Researcher: The target is the head-to-tail connector complex protein from Caudoviricetes: MEQSILRSIKKMCNIDPSLTVFDDVILMHTNAVFSDLEQLGVGPVGGYMIEDDAPTWGDFLGDDPRWSSVKSYVYFRVRLMFDPPQTQYLVASFDEQVKKMEWRLNVTREGDSWIDPSLPAA

The starting design is an 88-residue minibinder: SERRRRFRREFRRLYRELVEIMEKVLAEPKDREEKREIIREYEEFARSRKRLRKTARSERSKELVKELAEESADAEPMLLRIYKELNQ

Predicted complex (target, then binder):
């Protein structure tokens, strides 16, 4: 199973794992997304950064039950920055999906020791 | 210093090379040979950028390398498209 964050993103973008020419910029995009995720309460306090293909999704997320949602969010965000769809209509659709994912991540936040009782049950 | 002068010369060379690659991409390569040449040039550029990053010691030098990566990010969607077309 591919657990490397960088290699997972490359696979999603249909990039051969041996082709490293895009790695530095993909890492830059990914780190920008991690910074935004920290603001949504996802990942380690203080933020997360990767510099090569060694860090894994487990290193970033631990036992966070939102693994699939977070991975999808990272993939959508990096895709928009690195491999965007060719039409403006599709770009707008991707942007709308990103906003929905951000809302869901923020609502299901589990970073605190208590759960706000006024929030709807997911 | 002499080290900083060499760093800045290489930075300017790489920035110019990136602009030249972008000009070729924007001119829309006509056949597979032109596409392969552009990708090969970008591969060499990316290797040189990585070597330059390893020599950055001051905060200013590190910021210049970051700027070069950010400028590269503008080029990479088109370069990725070319790469994928070659692998079809």
């Amino acid at each position: 199973m591919e657990q490397s964050i960088l290699r997972s993103i490359k696979k999603m973008c249909n990039i051969d794992p041996s082709l490293t020419v895009f790695d530095d910029v993909i890492l830059m995009h990914t780190n920008a997304v991690f910074s935004d995720l920290e603001q949504l309460g996802v990942g380690p306090v203080g933020g997360y950064m990767i510099e090569d293909d060694a860090p894994t999704w487990g290193d970033f997320l631990g036992d966070d039950p939102r693994w699939s949602s977070v991975k999808s969010y990272v993939y959508f965000r990096v895709r928009l920055m690195f491999d965007p769809p060719q039409t403006q209509y599709l770009v707008a659709s991707f942007d709308e999906q990103v906003k929905k994912m951000e809302w869901r991540l923020n609502v299901t936040r589990e970073g605190d020791s208590w759960i706000d009782p006024s929030l709807p049950a997911a | 210093s002499e080290r900083r002068r060499r760093f800045r010369r290489e930075f300017r060379r790489l920035y110019r090379e990136l602009v030249e690659i972008m000009e070729k991409v924007l001119a829309e390569p006509k056949d597979r040979e032109e596409k392969r040449e552009i990708i090969r040039e970008y591969e060499e550029f990316a290797r040189s950028r990585k070597r330059l990053r390893k020599t950055a010691r001051s905060e200013r030098s590190k910021e210049l390398v970051k700027e070069l990566a950010e400028e590269s990010a503008d080029a990479e969607p088109m370069l990725l498209r070319i790469y994928k077309e070659l692998n079809q």

Modeller: Every structure and binding change here is a computer prediction, not a measurement.

Researcher: In the binder's third helix, E76 rests against target F22, V25 and F82, and P77 against target F82 and P84. Could E76->F/P77->L give a tighter hold?

Modeller: No, the predicted hold is looser, so the starting design remains the current lead. Both replacements are hydrophobic, like this patch, but the variant has no reliable placement, so contacts cannot explain the loss.

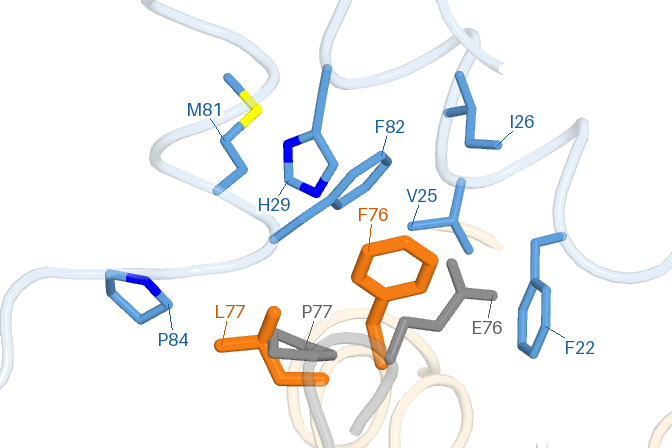
E76->F/P77->L near target F22, V25, F82 and P84, with old side chains gray, new ones orange and target residues blue. Each close-up shows one of several predicted models, with close polar atoms joined by dashes; the text follows the consensus of the predictions, so the two can differ.

Researcher: Binder L80 lies against target I15, F22, F82 and D83. For E76->F/L80->V, which direction does binding take?

Modeller: Downward: predicted binding deteriorates, and the pose is uncertain. Valine may be too short to reach leucine's partners, though the phenylalanine could equally be responsible.

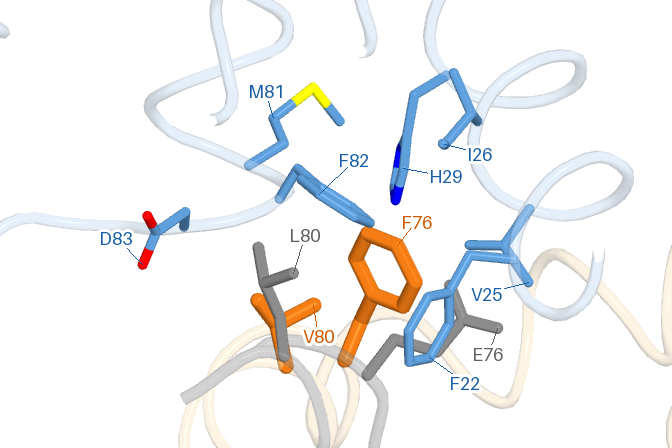
E76->F/L80->V near target F22, V25, F82 and D83.

Researcher: Neither I39, in the binder's second helix, nor S61, in its third, touches the target consistently. How does binding shift, if at all, with I39->F/S61->D?

Modeller: It shifts sharply upward in the prediction, and this becomes the current lead. Binder F39 meets target V21 and F22, while D61 has no steady partner. Binder Y42 loses target F22, and P77 loses target P84. The larger ring probably covers the hydrophobic patch better, though neither change is tested alone.

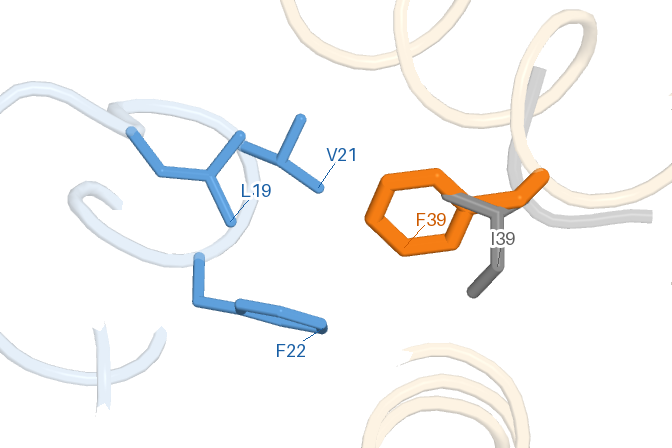
I39->F beside target L19, V21 and F22.

Researcher: Binder A69 grazes target V25 and M28, and Y83 leans on target L19. Is A69->D/Y83->E an upgrade?

Modeller: No, a large predicted downgrade, with no dependable pose. Both changes put negative charge near hydrophobic side chains on an already acidic surface, which is plausibly costly.

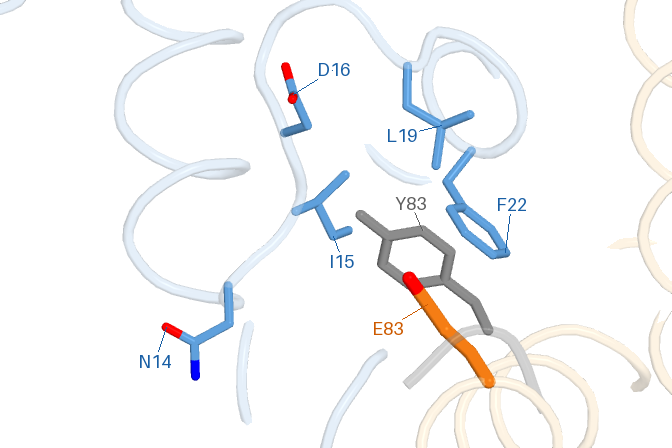
Y83->E, overlaid on the earlier design's pose, near target I15, D16 and L19.

Researcher: Binder E76 still touches target F22, V25 and F82, and Y83 touches target L19. Could E76->F/Y83->Q tighten the hold?

Modeller: No, the modelled hold is far looser. Both replacements keep those partners, F76 adds target M81, and binder P77 regains target P84. However, binder R53 loses its salt bridge to target D24, L80 its contact with target D83, and K84 its hydrogen bond to the target's C13 backbone. The added hydrophobic contact apparently cannot repay those losses.

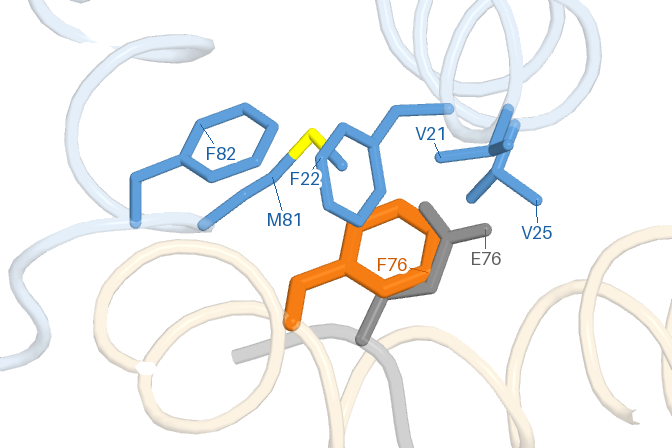
E76->F among target F22, V25, M81 and F82.

Researcher: At those same binder positions, which way does binding move with E76->R/Y83->F?

Modeller: Steeply downward, by prediction. Arginine reverses a charge and phenylalanine removes tyrosine's hydroxyl. Either might matter, but without a trustworthy pose the cause stays open.

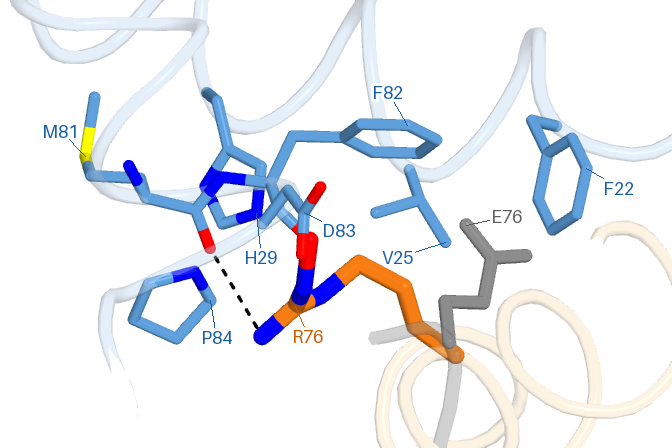
E76->R near target F22, V25, M81 and F82.

Researcher: Binder E43 sits against target V21, and Y83 against target L19. Can you tell me how binding shifts with E43->M/Y83->D?

Modeller: It shifts far downward in the model, and the binder's placement is unresolved. Aspartate probably makes a poor cover for target L19 and may repel target D16, although the methionine's share is unknown.

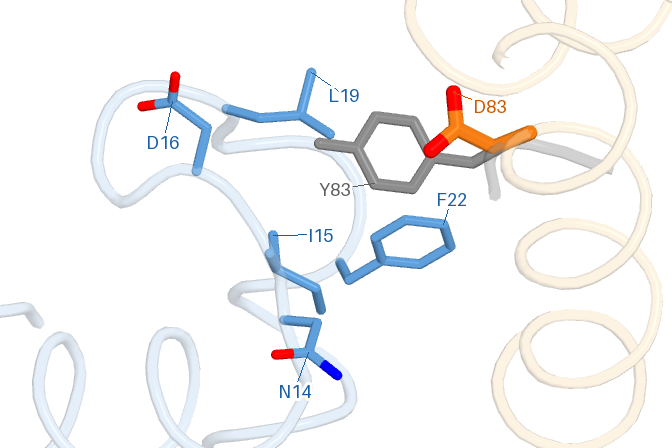
Y83->D, overlaid on the earlier design's pose, near target D16, L19 and F22.

Researcher: Binder P77 now only brushes target M81 and F82, while L79 contacts target F22. Is P77->L/L79->M an upgrade?

Modeller: No, the prediction is a severe downgrade. Binder L77 reaches target P84 and M79 keeps target F22, but E76 loses target F82. Removing proline may alter the helix's local shape; the contacts alone hardly explain so large a drop.

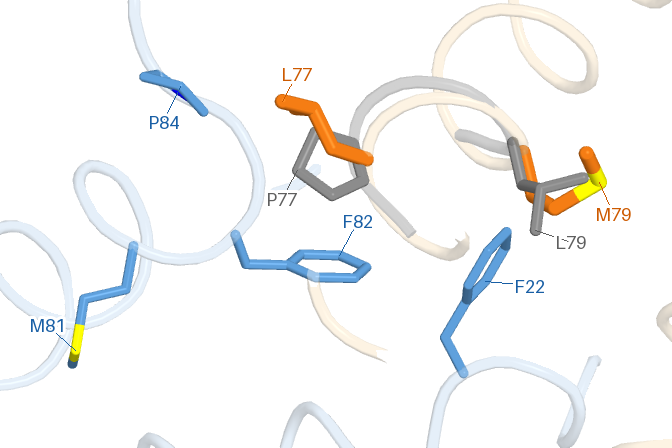
P77->L/L79->M beside target F22, M81, F82 and P84.

Researcher: Binder R53 forms a salt bridge with target D24, and binder M78 has no steady target contact. Could R53->K/M78->P give a tighter hold?

Modeller: Yes, a tighter predicted hold, and both changes enter the current lead. Binder K53 only skims target D24, P78 has no steady partner, and Y42 recovers target F22. Proline might adjust the third helix favorably, but the contacts offer no clear explanation.

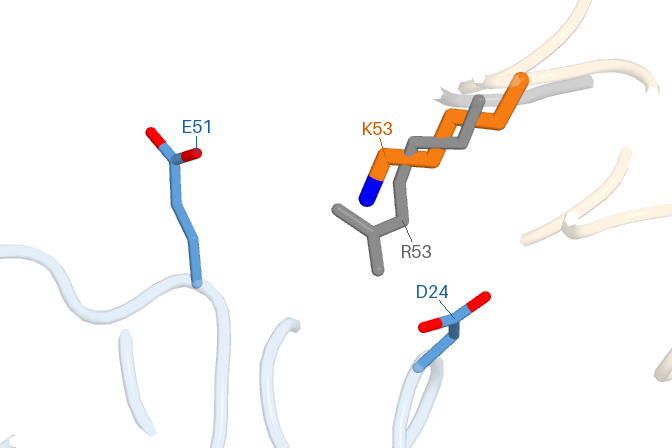
R53->K with target D24 and E51.

Researcher: Binder A46 touches target V21, while K84 hydrogen-bonds to the target's C13 backbone and pairs with its D83. For A46->W/K84->Y, what is the direction of any change?

Modeller: Downward: computed binding deteriorates greatly. Binder W46 contacts target T20 and V21, hydrogen-bonding to the latter's backbone. Y84 keeps the backbone bond and touches target N14 and D83, but cannot form the salt bridge. Elsewhere, binder R49 and K50 pair with target D24 and Y83 reaches target F22, while binder Y42, E70 and E76 lose target F22, M28 and F82, respectively. Lost charge pairing, or bulk displacing the binder, may outweigh the gains.

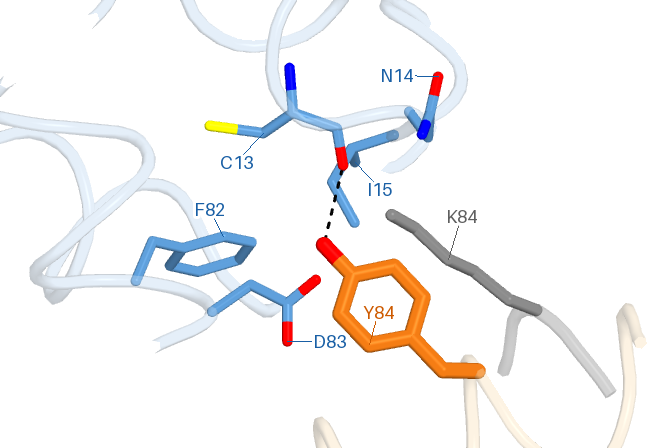
K84->Y beside target C13, N14 and D83.

Researcher: Binder R49 lightly touches target V21, D24 and V25, and E70 rests on target M28. How does binding shift with R49->P/E70->V?

Modeller: It is predicted to shift far downward, with no reliable pose. Proline lacks the backbone hydrogen that helices use for bonding, so at this position it may disrupt the second helix. The valine could also contribute.

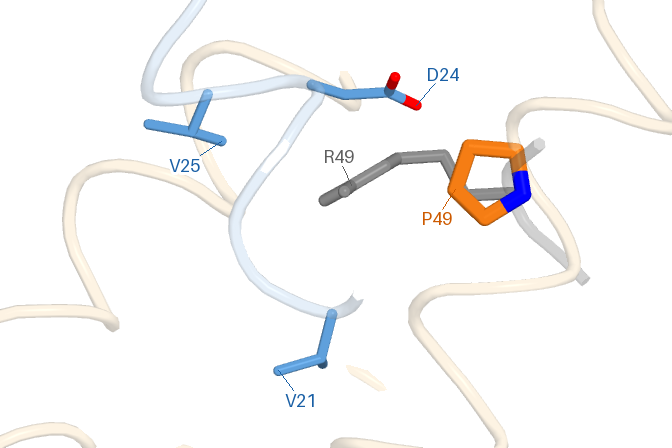
R49->P, overlaid on the earlier design's pose, near target V21, D24 and V25.

Researcher: Binder E70 meets target M28, and E76 spans target F22, V25 and F82. Is E70->K/E76->D an upgrade?

Modeller: No, a major downgrade in predicted binding. Binder K70 has no steady contact, and D76 keeps target F22 and V25 but misses F82. Binder R49 gains a bridge to target D24, while Y42 loses target F22. Aspartate preserves glutamate's charge with a shorter chain, so reach may matter at 76, though the charge reversal at 70 clouds that inference.

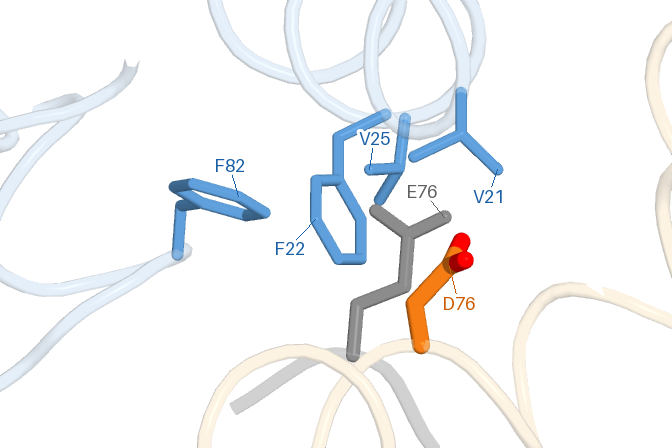
E76->D near target F22, V25 and F82.

Researcher: In the binder's third helix, K66 has no lasting target contact and A69 grazes target V25 and M28. Could K66->L/A69->L tighten the hold?

Modeller: Yes, the expected hold is tighter, making this the current lead. Binder L66 brushes target M28, and L69 settles against target D24, which also gains a salt bridge from binder K50. Binder Y42 loses target F22. The leucines may fill out this edge of the interface and favor the neighboring charge pair.

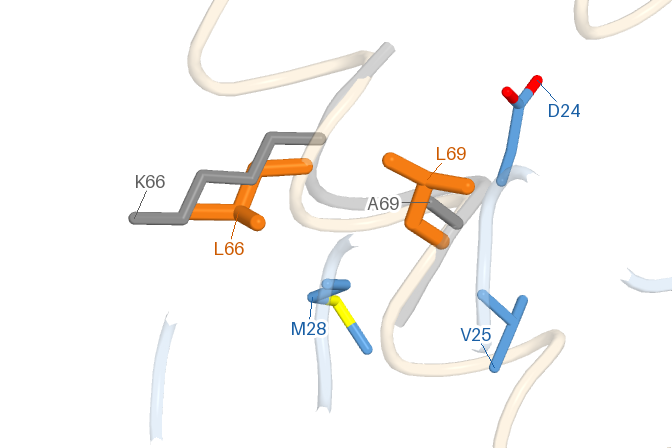
K66->L/A69->L beside target D24, V25 and M28.

Researcher: Binder F39 covers target L19, V21 and F22, while R49 skims target V21, D24 and V25. Which direction does binding take with F39->Y/R49->V?

Modeller: Downward: modelled binding deteriorates. Binder Y39 retains only target F22, and V49 has no steady partner. Target F22 gains binder Y42 but loses L79, and binder K50 touches target T20 and bonds to its backbone. Tyrosine's hydroxyl may suit this hydrophobic patch poorly, though losing the arginine could matter too.

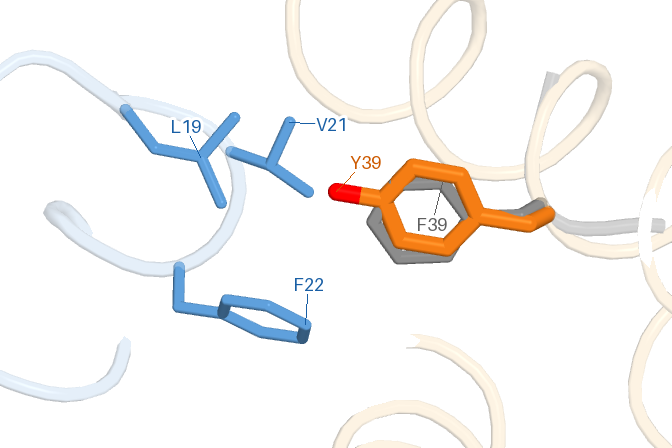
F39->Y beside target L19, V21 and F22.

Researcher: Binder K50 pairs with target D24, and A73 just reaches target V25, M28 and H29. Does binding shift with K50->H/A73->I?

Modeller: It doesn't shift appreciably in the prediction, so the current lead stays. Binder H50 replaces the salt bridge with a hydrogen bond, I73 presses against target M28 and H29, and E70 loses target M28. Gains and losses may roughly cancel.

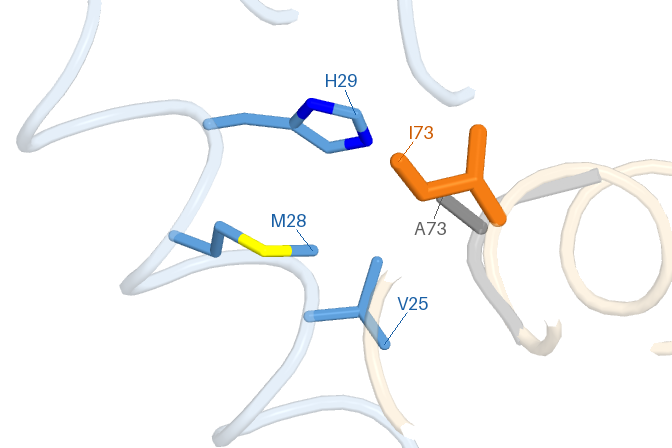
A73->I beside target V25, M28 and H29.

Researcher: Binder K50 still bridges to target D24, and S72 brushes target V25. Is K50->Y/S72->I an upgrade?

Modeller: No, a large computed downgrade. Binder I72 fits against target V25, but Y50 has no steady contact and E70 loses target M28. Binder R49 takes over the bridge to target D24 and bonds to the target's V21 backbone. That rearrangement seems a poor substitute, and isoleucine may also crowd the interface.

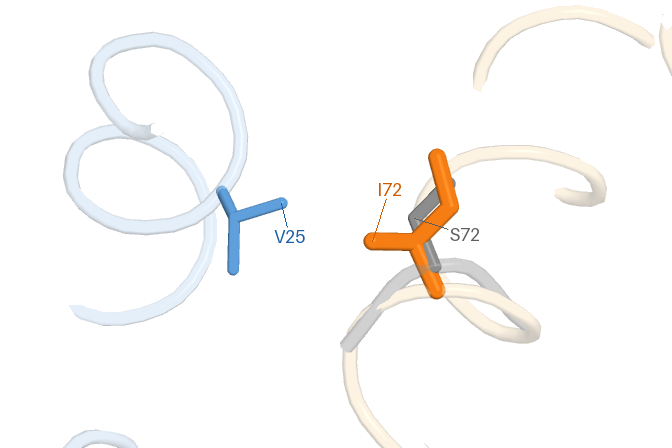
S72->I beside target V25.

Researcher: Binder Y42 rests on target V21, and A73 lightly meets target V25, M28 and H29. Could Y42->V/A73->V give a tighter hold?

Modeller: No, a much looser one is predicted. Binder V42 only grazes target V21, and V73 target M28. Binder K50, E70 and E76 lose target D24, M28 and F22, respectively, although binder R49 picks up target D24 and Y83 target F22. Losing the large ring probably removes support, and valine is also less favorable in helices than alanine.

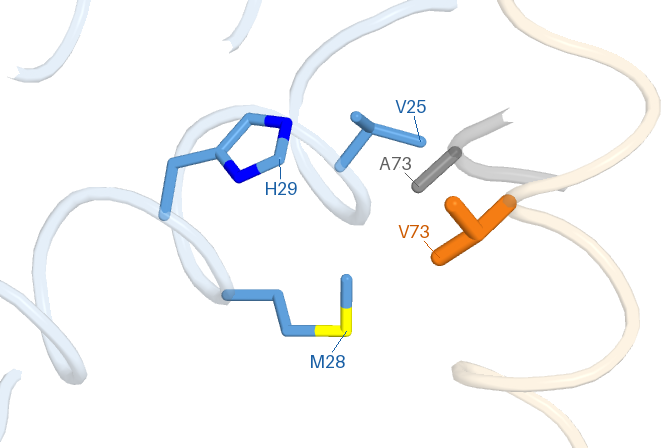
A73->V near target V25, M28 and H29.

Researcher: Binder L69 lies against target D24, while K84 bonds to the target's C13 backbone and pairs with its D83. For L69->A/K84->R, which way does binding go?

Modeller: Downward: predicted binding deteriorates. Binder A69 merely brushes target V25 and M28, and R84 keeps the salt bridge without the backbone bond. Binder R49 replaces K50 at target D24. Both reduced packing and the lost hydrogen bond are plausible causes.

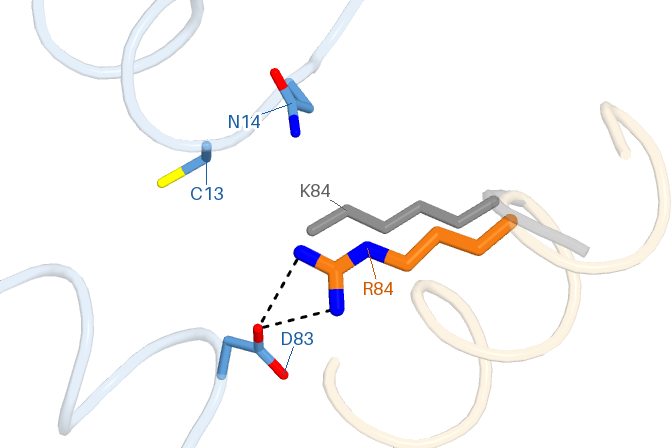
K84->R beside target C13, N14 and D83.

Researcher: Which design comes out best overall?

Modeller: The one carrying I39->F/R53->K/S61->D/K66->L/A69->L/M78->P, with a confidently modelled interface and far better predicted binding than the start: SERRRRFRREFRRLYRELVEIMEKVLAEPKDREEKREIFREYEEFARSRKRLKKTARSERDKELVLELLEESADAEPPLLRIYKELNQ

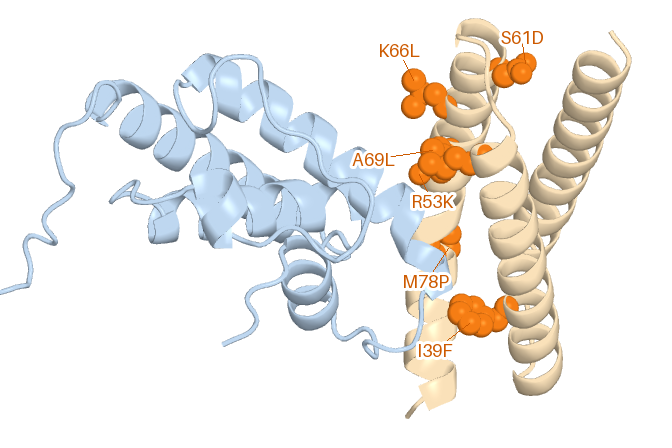
The final complex, with the target pale blue, the binder pale orange and side chains that differ from the start as orange spheres.

Researcher: What does this target want from a binder?

Modeller: The predictions favor hydrophobic cover around target F22, flanked by positive charges, though paired changes leave each position's preference an inference. In the binder's second helix, that means phenylalanine at 39 over target L19, V21 and F22, with binder Y42, E43 and a small A46 around target V21. Binder K50 and K53 both form salt bridges with target D24 in the final model.

In the third helix, the predictions favor leucines at 66 and 69, E70 against target M28, and glutamate's reach at 76 across target F22, V25 and F82. Binder P77 meets target F82 and P84, while L79 and L80 enclose target F22. Binder Y83 covers target L19 and bonds to the target's D16 backbone, and lysine at 84 serves both the target's C13 backbone and its D83.

They disfavor the variants that replace binder E76, P77 or Y83, shrink Y42 or L80, add a hydroxyl at 39, or put proline at 49. Extra bulk is best avoided where it costs existing contacts, because a variant can touch the target in new places and still be predicted to bind far worse.